The target is an anti-sigma factor antagonist from Actinomycetota.

Target sequence: MAIEFGIKDRSVGADTHVVSVSGEVDLFTAPTFKQRVMAPIAAGVEHVVVDLTEATFVDSSSLGVLIGAHRRLKSRGGRLVVACNNEAIVKTFRITGLDGVFRLVDSVEAALGEGAEAA

Starting binder sequence: SSEELQERFLEIREEEFEKIYDEVMKLVEEKGLTREESHRIVAEKEKKAYEKLAKILAELIEEDANQ

This is the structural model for those sequences.
């Protein structure tokens, strides 16, 4: 059963925004994804978390959105973090070399700087 | 500089992939491709794009080394 494409977003603290995506991010949905990712950046948000933990598919169209967001955030001292624990999608990031461009973590909690637990 | 080289490369990379998505979207509109067919065509074009980008990166590194 396919999960319908959806985007939810929320502010966390004064300077962080989380964009959560479900379903498939491809050339059909990338324009909507881009709009929702770029809006907080245009509004001056310094840190953006893109939550792909419920995404079922990504391709380079979504990676292009992430590259653009990363470059805009980096140019003003911010950063982009991607949360994803789907092994197939994570492998796509690694094959394309983008895991060396923006930070990839396995949960939104990790992306927000809340470690799993103190050791 | 190394930092300027990285920024130039990322710009070129984004331009190459944007061309791919524009081309495939036109094919979808003209031919009525299924979503699965579009994924396959994008993947094949991406593979060729990475080969082209590797050559471009090598050229940029050579230019930077010369001045």
């Amino acid at each position: 059963m396919a999960i319908e494409f959806g985007i939810k977003d929320r502010s966390v603290g004064a300077d962080t925004h989380v964009v959560s995506v479900s379903g498939e991010v491809d050339l059909f949905t990338a324009p909507t994804f881009k709009q929702r990712v770029m809006a907080p950046i245009a509004a001056g948000v310094e840190h953006v978390v893109v939550d792909l933990t419920e995404a079922t598919f990504v391709d380079s169209s979504s990676l292009g959105v992430l590259i653009g967001a990363h470059r805009r955030l980096k140019s003003r001292g911010g950063r982009l973090v991607v949360a994803c624990n789907n092994e197939a999608i994570v492998k796509t990031f690694r094959i394309t070399g983008l895991d060396g461009v923006f930070r990839l973590v396995d949960s939104v909690e990790a992306a927000l700087g809340e470690g799993a637990e103190a050791a | 500089s190394s930092e300027e080289l990285q920024e130039r490369f990322l710009e070129i990379r984004e331009e190459e992939f944007e061309k791919i998505y524009d081309e495939v979207m036109k094919l979808v509109e003209e031919k009525g491709l299924t979503r699965e067919e579009s994924h396959r065509i994008v993947a094949e074009k991406e593979k060729k794009a990475y080969e082209k980008l590797a050559k471009i990166l090598a050229e940029l590194i050579e230019e930077d080394a010369n001045q």

All structures and outcomes described here are computed predictions of how the two proteins meet, and none has been measured.

Is predicted binding to the target diminished in the binder's L10→Y variant?

Result: Yes, it is diminished. L10, in the binder's first helix, has no consistent contact with the target, yet with tyrosine there the complex cannot be modelled with confidence. The larger ring may be hard to accommodate, though the contacts do not establish this. The starting binder remains the working design, the best so far and the basis for the next candidate.

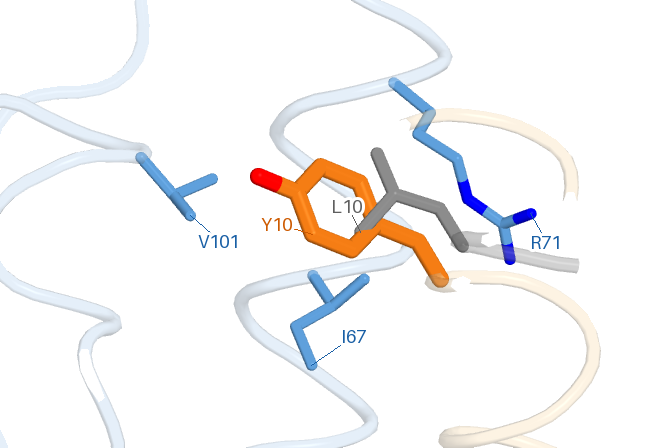
L10→Y near the target's I67, R71 and V101, with the old side chain gray, the new one orange and target residues blue. Dashes in these pictures mark polar contacts in a single prediction; the text goes by what most predictions agree on, which may be fewer bonds.

Briefly: what does Y21→W do to predicted binding?

Result: It has little effect. Y21, in the first helix, lies against the target's S60 and S61 and hydrogen-bonds to their backbone. Tryptophan gives up those bonds and rests on L27 and S61, while the binder's R35 loses its salt bridge to the target's E24. The broader ring's contact with leucine may offset these losses. The working design keeps Y21.

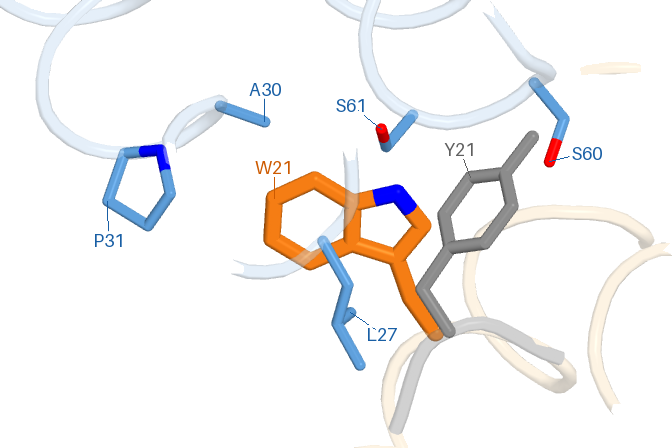
Y21→W with the target's L27, A30, P31, S60 and S61.

Is R13→F predicted to be favourable or unfavourable for binding?

Result: Favourable. In the first helix, R13 touches only the target's L98, whereas phenylalanine reaches I67, T96 and L98. The binder's F17 also gains contact with the target's L63 and I67, although Y21 no longer rests on S61. This largely nonpolar patch probably suits an uncharged side chain better than arginine. F13 enters the working design.

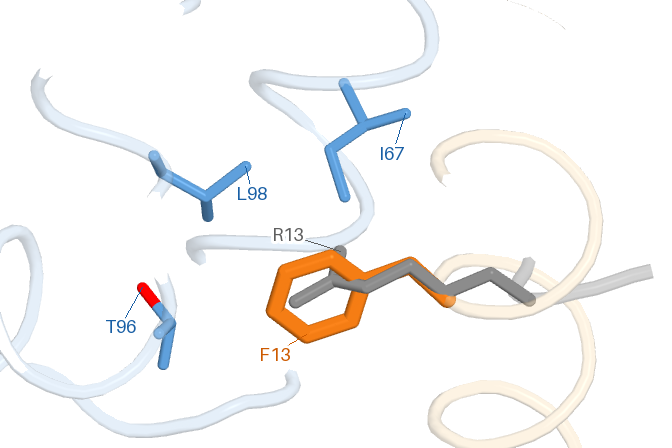
R13→F with the target's I67, T96 and L98.

Does R35→L improve recognition of the target?

Result: No, predicted recognition worsens. R35, in the binder's second helix, forms salt bridges with the target's E24 and D26 and leans on F28. Leucine preserves the F28 contact but has no charge to offer the acidic pair, which is the likely cost. R35 stays.

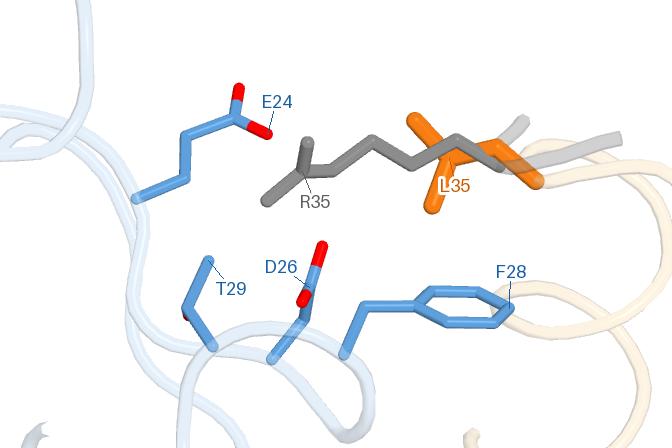
R35→L with the target's E24, D26, F28 and T29.

Compared with the working design, does the F13→Q version bind the target better?

Result: Yes, predicted binding improves greatly. Glutamine trades the ring's contacts with the target's I67, T96 and L98 for a hydrogen bond to the backbone of T96. Both residues outdo the original arginine, which suggests that being uncharged helps here, and that satisfying a backbone group is worth more than covering the nonpolar surface. Q13 is carried forward.

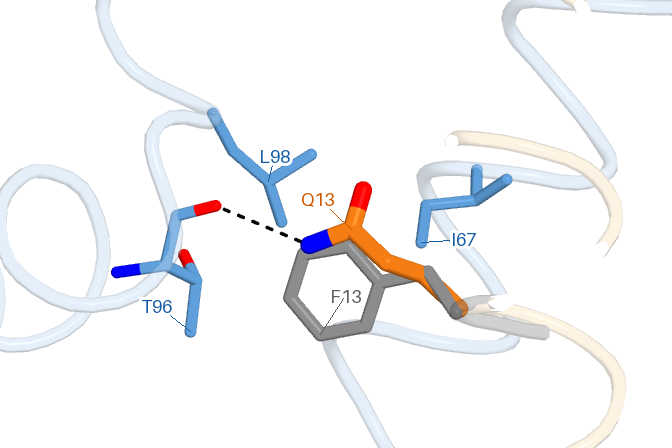
F13→Q with the target's I67, T96 and L98.

Is E11→Q deleterious to binding?

Result: No, it is predicted to be neutral. E11, in the first helix, forms a salt bridge with the target's R71 in the starting design, but in the working design it merely lies against that residue. Glutamine, similar in shape, does the same, so the charge seems dispensable. The substitution is not adopted.

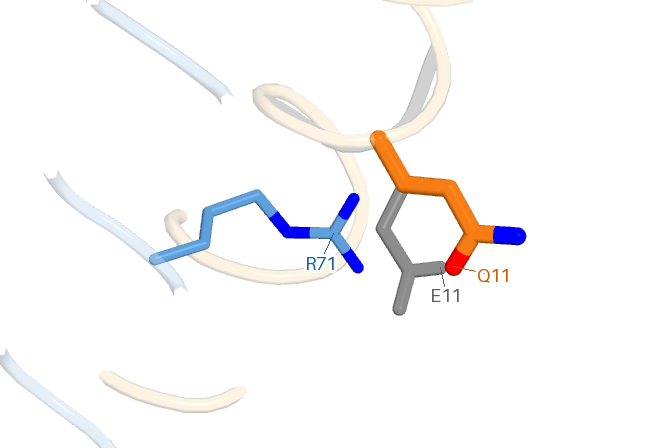
E11→Q beside the target's R71.

Is binding diminished in the L33→V variant?

Result: No, it is expected to be essentially undiminished. L33 sits in the loop between the binder's helices and only grazes the target's F28. The shorter valine makes no lasting contact, and the binder's S38 also loses touch with F28. These contacts appear to contribute little. The working design retains L33.

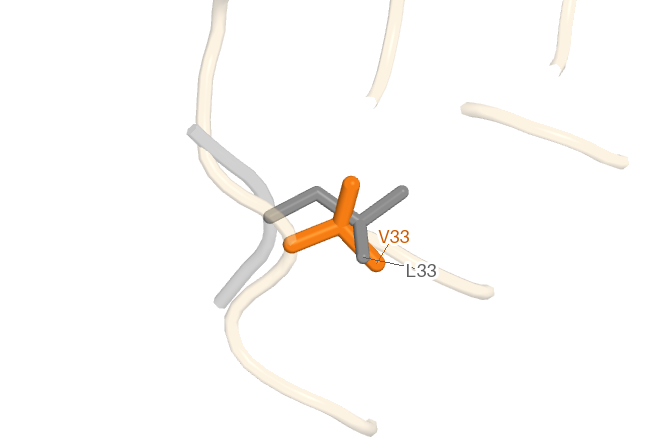
L33→V, with no target residue near enough to be drawn.

Briefly: how does V24→L affect modelled binding?

Result: It impairs it. Valine and leucine at this first-helix position both sit against the target's L27, so the contacts do not explain the decline. One possibility is that the space fits valine closely and leaves no room for an extra carbon. V24 is kept.

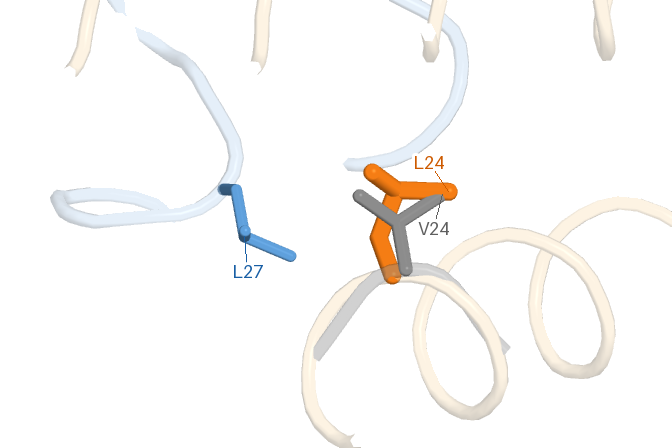
V24→L beside the target's L27.

Is E11→R favourable or unfavourable for binding?

Result: Neither; it looks neutral in the prediction. Like the glutamate, arginine lies along the target's R71, but it brings two positive charges close together. With negative, neutral and positive side chains faring alike, position 11 seems indifferent to charge, perhaps because water screens it. E11 remains in the working design.

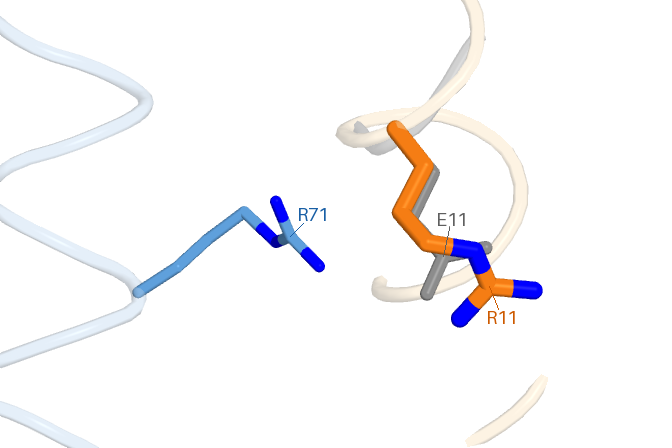
E11→R beside the target's R71.

Does Y50→H confer improved recognition of the target?

Result: No, predicted recognition is about the same. Y50, in the second helix, covers the target's I95 and T96. The smaller histidine reaches only I95, while the binder's Q13 picks up a contact with the target's I67. Either the T96 contact matters little or the gain elsewhere makes up for it. Y50 stays.

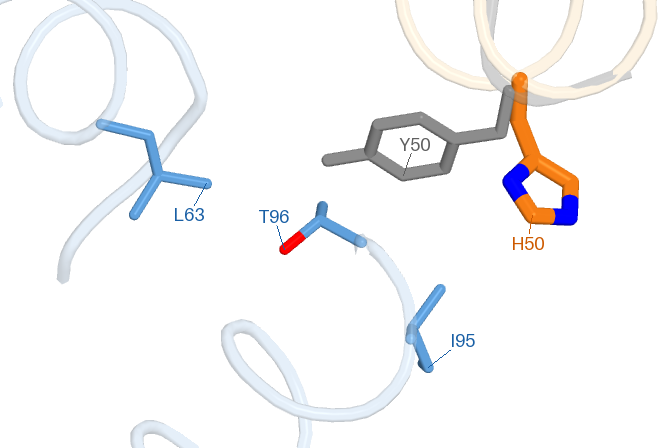
Y50→H with the target's L63, I95 and T96.

Set against the working design, does the E46→H version show improved binding?

Result: No, predicted binding declines sharply. E46, in the second helix, sits against the target's S60 and hydrogen-bonds to both its side chain and its backbone, despite the like charge of D59 nearby. With histidine, no reliable arrangement of the complex emerges. A carboxylate can accept bonds from a hydroxyl and a backbone amide at once, a grip that histidine probably cannot reproduce. E46 is retained.

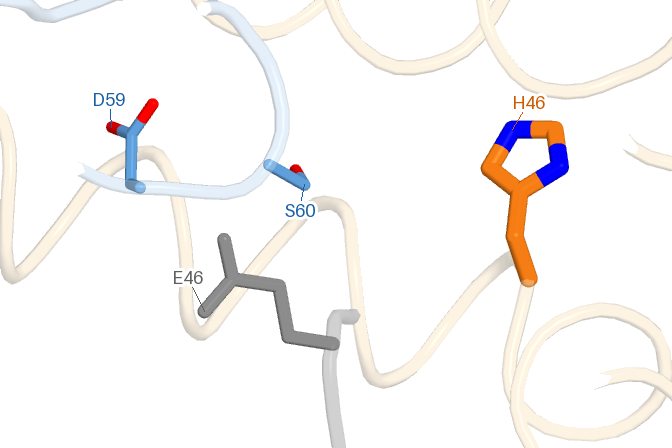
E46→H, laid onto the earlier design's pose, with the target's D59 and S60.

Is Y21→R deleterious to binding of the target?

Result: No, it is predicted to be advantageous. In the working design, Y21 now touches only the target's L27. Arginine keeps that contact, adds one with P31 and hydrogen-bonds to the backbone of L27. The binder's M25 also gains contact with the target's F28, and its S38 with L27. Tryptophan reaches L27 too, without benefit, so the gain plausibly comes from a long, flexible side chain that can donate a hydrogen bond to this loop. R21 joins the working design.

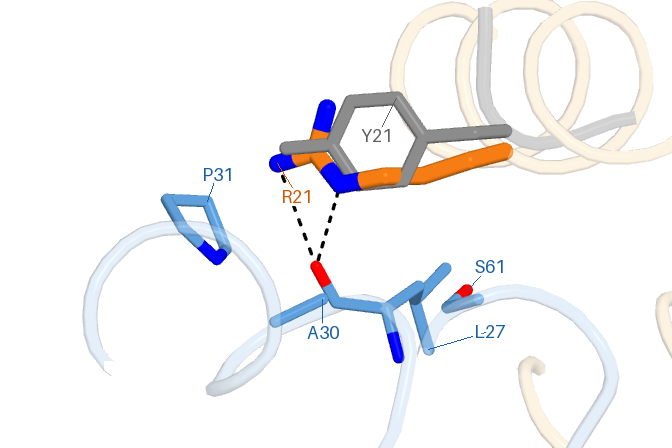
Y21→R with the target's L27, A30, P31 and S61.

Is binding to the target diminished in the E7→D variant?

Result: No, computed binding holds about level. E7, early in the first helix, lies against the target's R71 and forms a salt bridge with it. The shorter aspartate pairs with K74 instead, and the binder's E3 also comes to touch K74. One salt bridge apparently stands in for the other. The working design keeps E7.

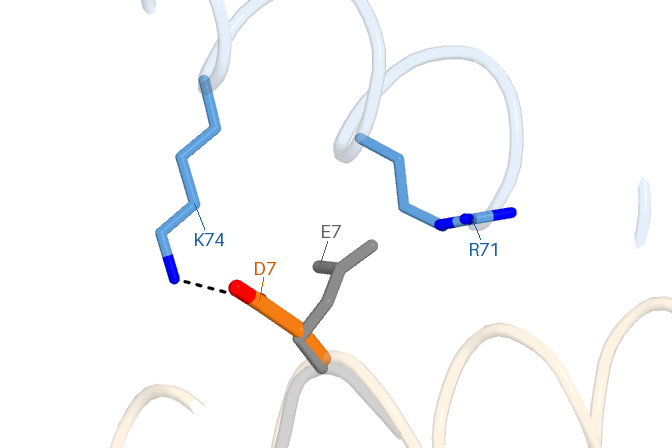
E7→D with the target's R71 and K74.

Briefly: what is the expected effect of Q67→N on binding?

Result: Essentially none. This is the binder's last residue, beyond the second helix, and neither amide makes regular contact with the target. Shortening it presumably leaves the interface alone. Q67 stays.

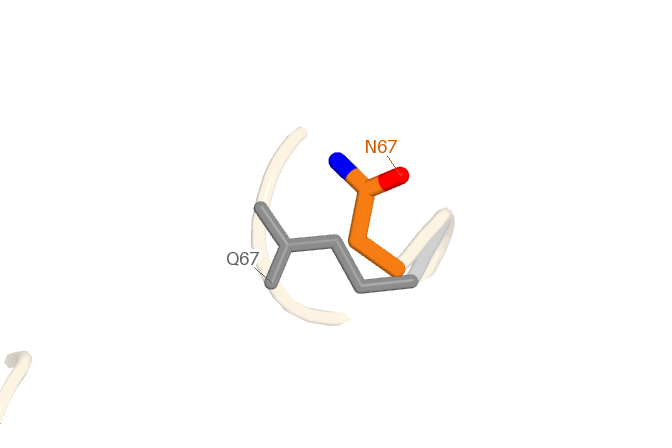
Q67→N, with no target residue close enough to show.

Is E51→P favourable or unfavourable for binding?

Result: Neither, as modelled. Position 51, in the second helix, has no persistent target contact with either residue. Elsewhere, the binder's Q6 gains a hydrogen bond to the target's K74 and its Q13 meets I67, with no net benefit. Proline tends to disrupt helices, so this outcome is no assurance that the fold would be as stable. The substitution is not carried forward.

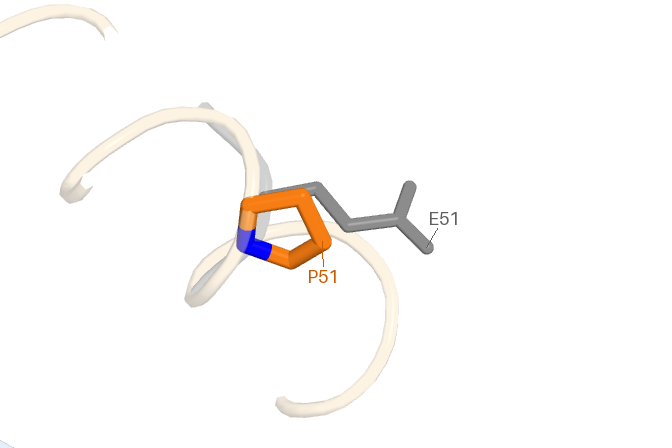
E51→P, with no target residue within drawing range.

Does E46→K give better recognition of the target?

Result: No, predicted recognition is far worse. Swapping glutamate for lysine might seem to turn repulsion from the target's D59 into attraction, but the complex can no longer be placed with confidence. Lysine cannot accept the hydrogen bonds that E46 takes from the target's S60. Together with the histidine result, this suggests that those bonds outweigh the nearby like charge. E46 stays.

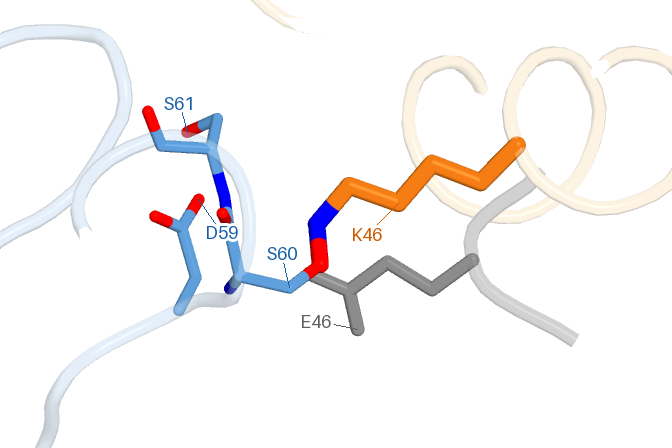
E46→K with the target's D59, S60 and S61.

The best design overall carries two substitutions, R13→Q (reached by way of phenylalanine) and Y21→R. It is predicted to bind far better than the starting design, and its interface is modelled with confidence.

Final binder sequence: SSEELQERFLEIQEEEFEKIRDEVMKLVEEKGLTREESHRIVAEKEKKAYEKLAKILAELIEEDANQ

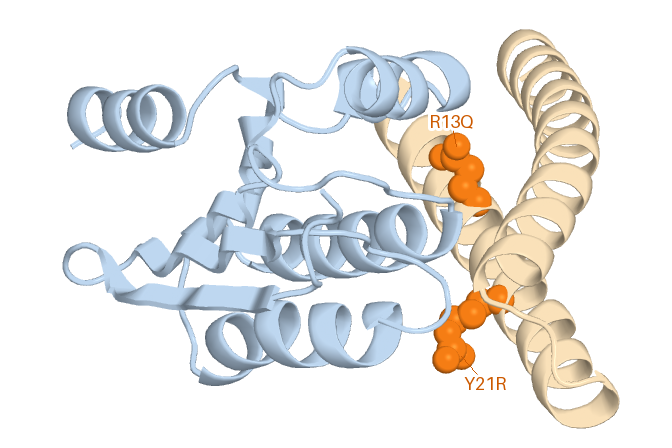
The final complex, with the target pale blue, the binder pale orange and the side chains that differ from the start as orange spheres.

For this target, the predictions favour a binder with well-placed polar anchors: a glutamate at 46 to hold the target's S60, a glutamine at 13 for the backbone of T96, an arginine at 21 for the backbone of L27, and an arginine at 35 for the acidic E24 and D26. The binder's H39 adds a hydrogen bond to the target's D26, though no candidate tests it.

Nonpolar contacts fill in around these anchors. The binder's V24, M25, V28 and V42 gather around the target's L27 and F28, with compact valine preferred to leucine at 24. The binder's F17 covers the target's S60, L63, G64 and I67, and its L10 settles against I67 and V101 in the final design. The binder's acidic E7 and E14 pair with the target's R71.

Positions 7, 11, 33, 50, 51 and 67 tolerate the substitutions tried, without predicted gain. The predictions argue against extra bulk at 10 or 24, a return to arginine at 13, giving up the positive charge at 35 and, most strongly, replacing E46 with histidine or lysine.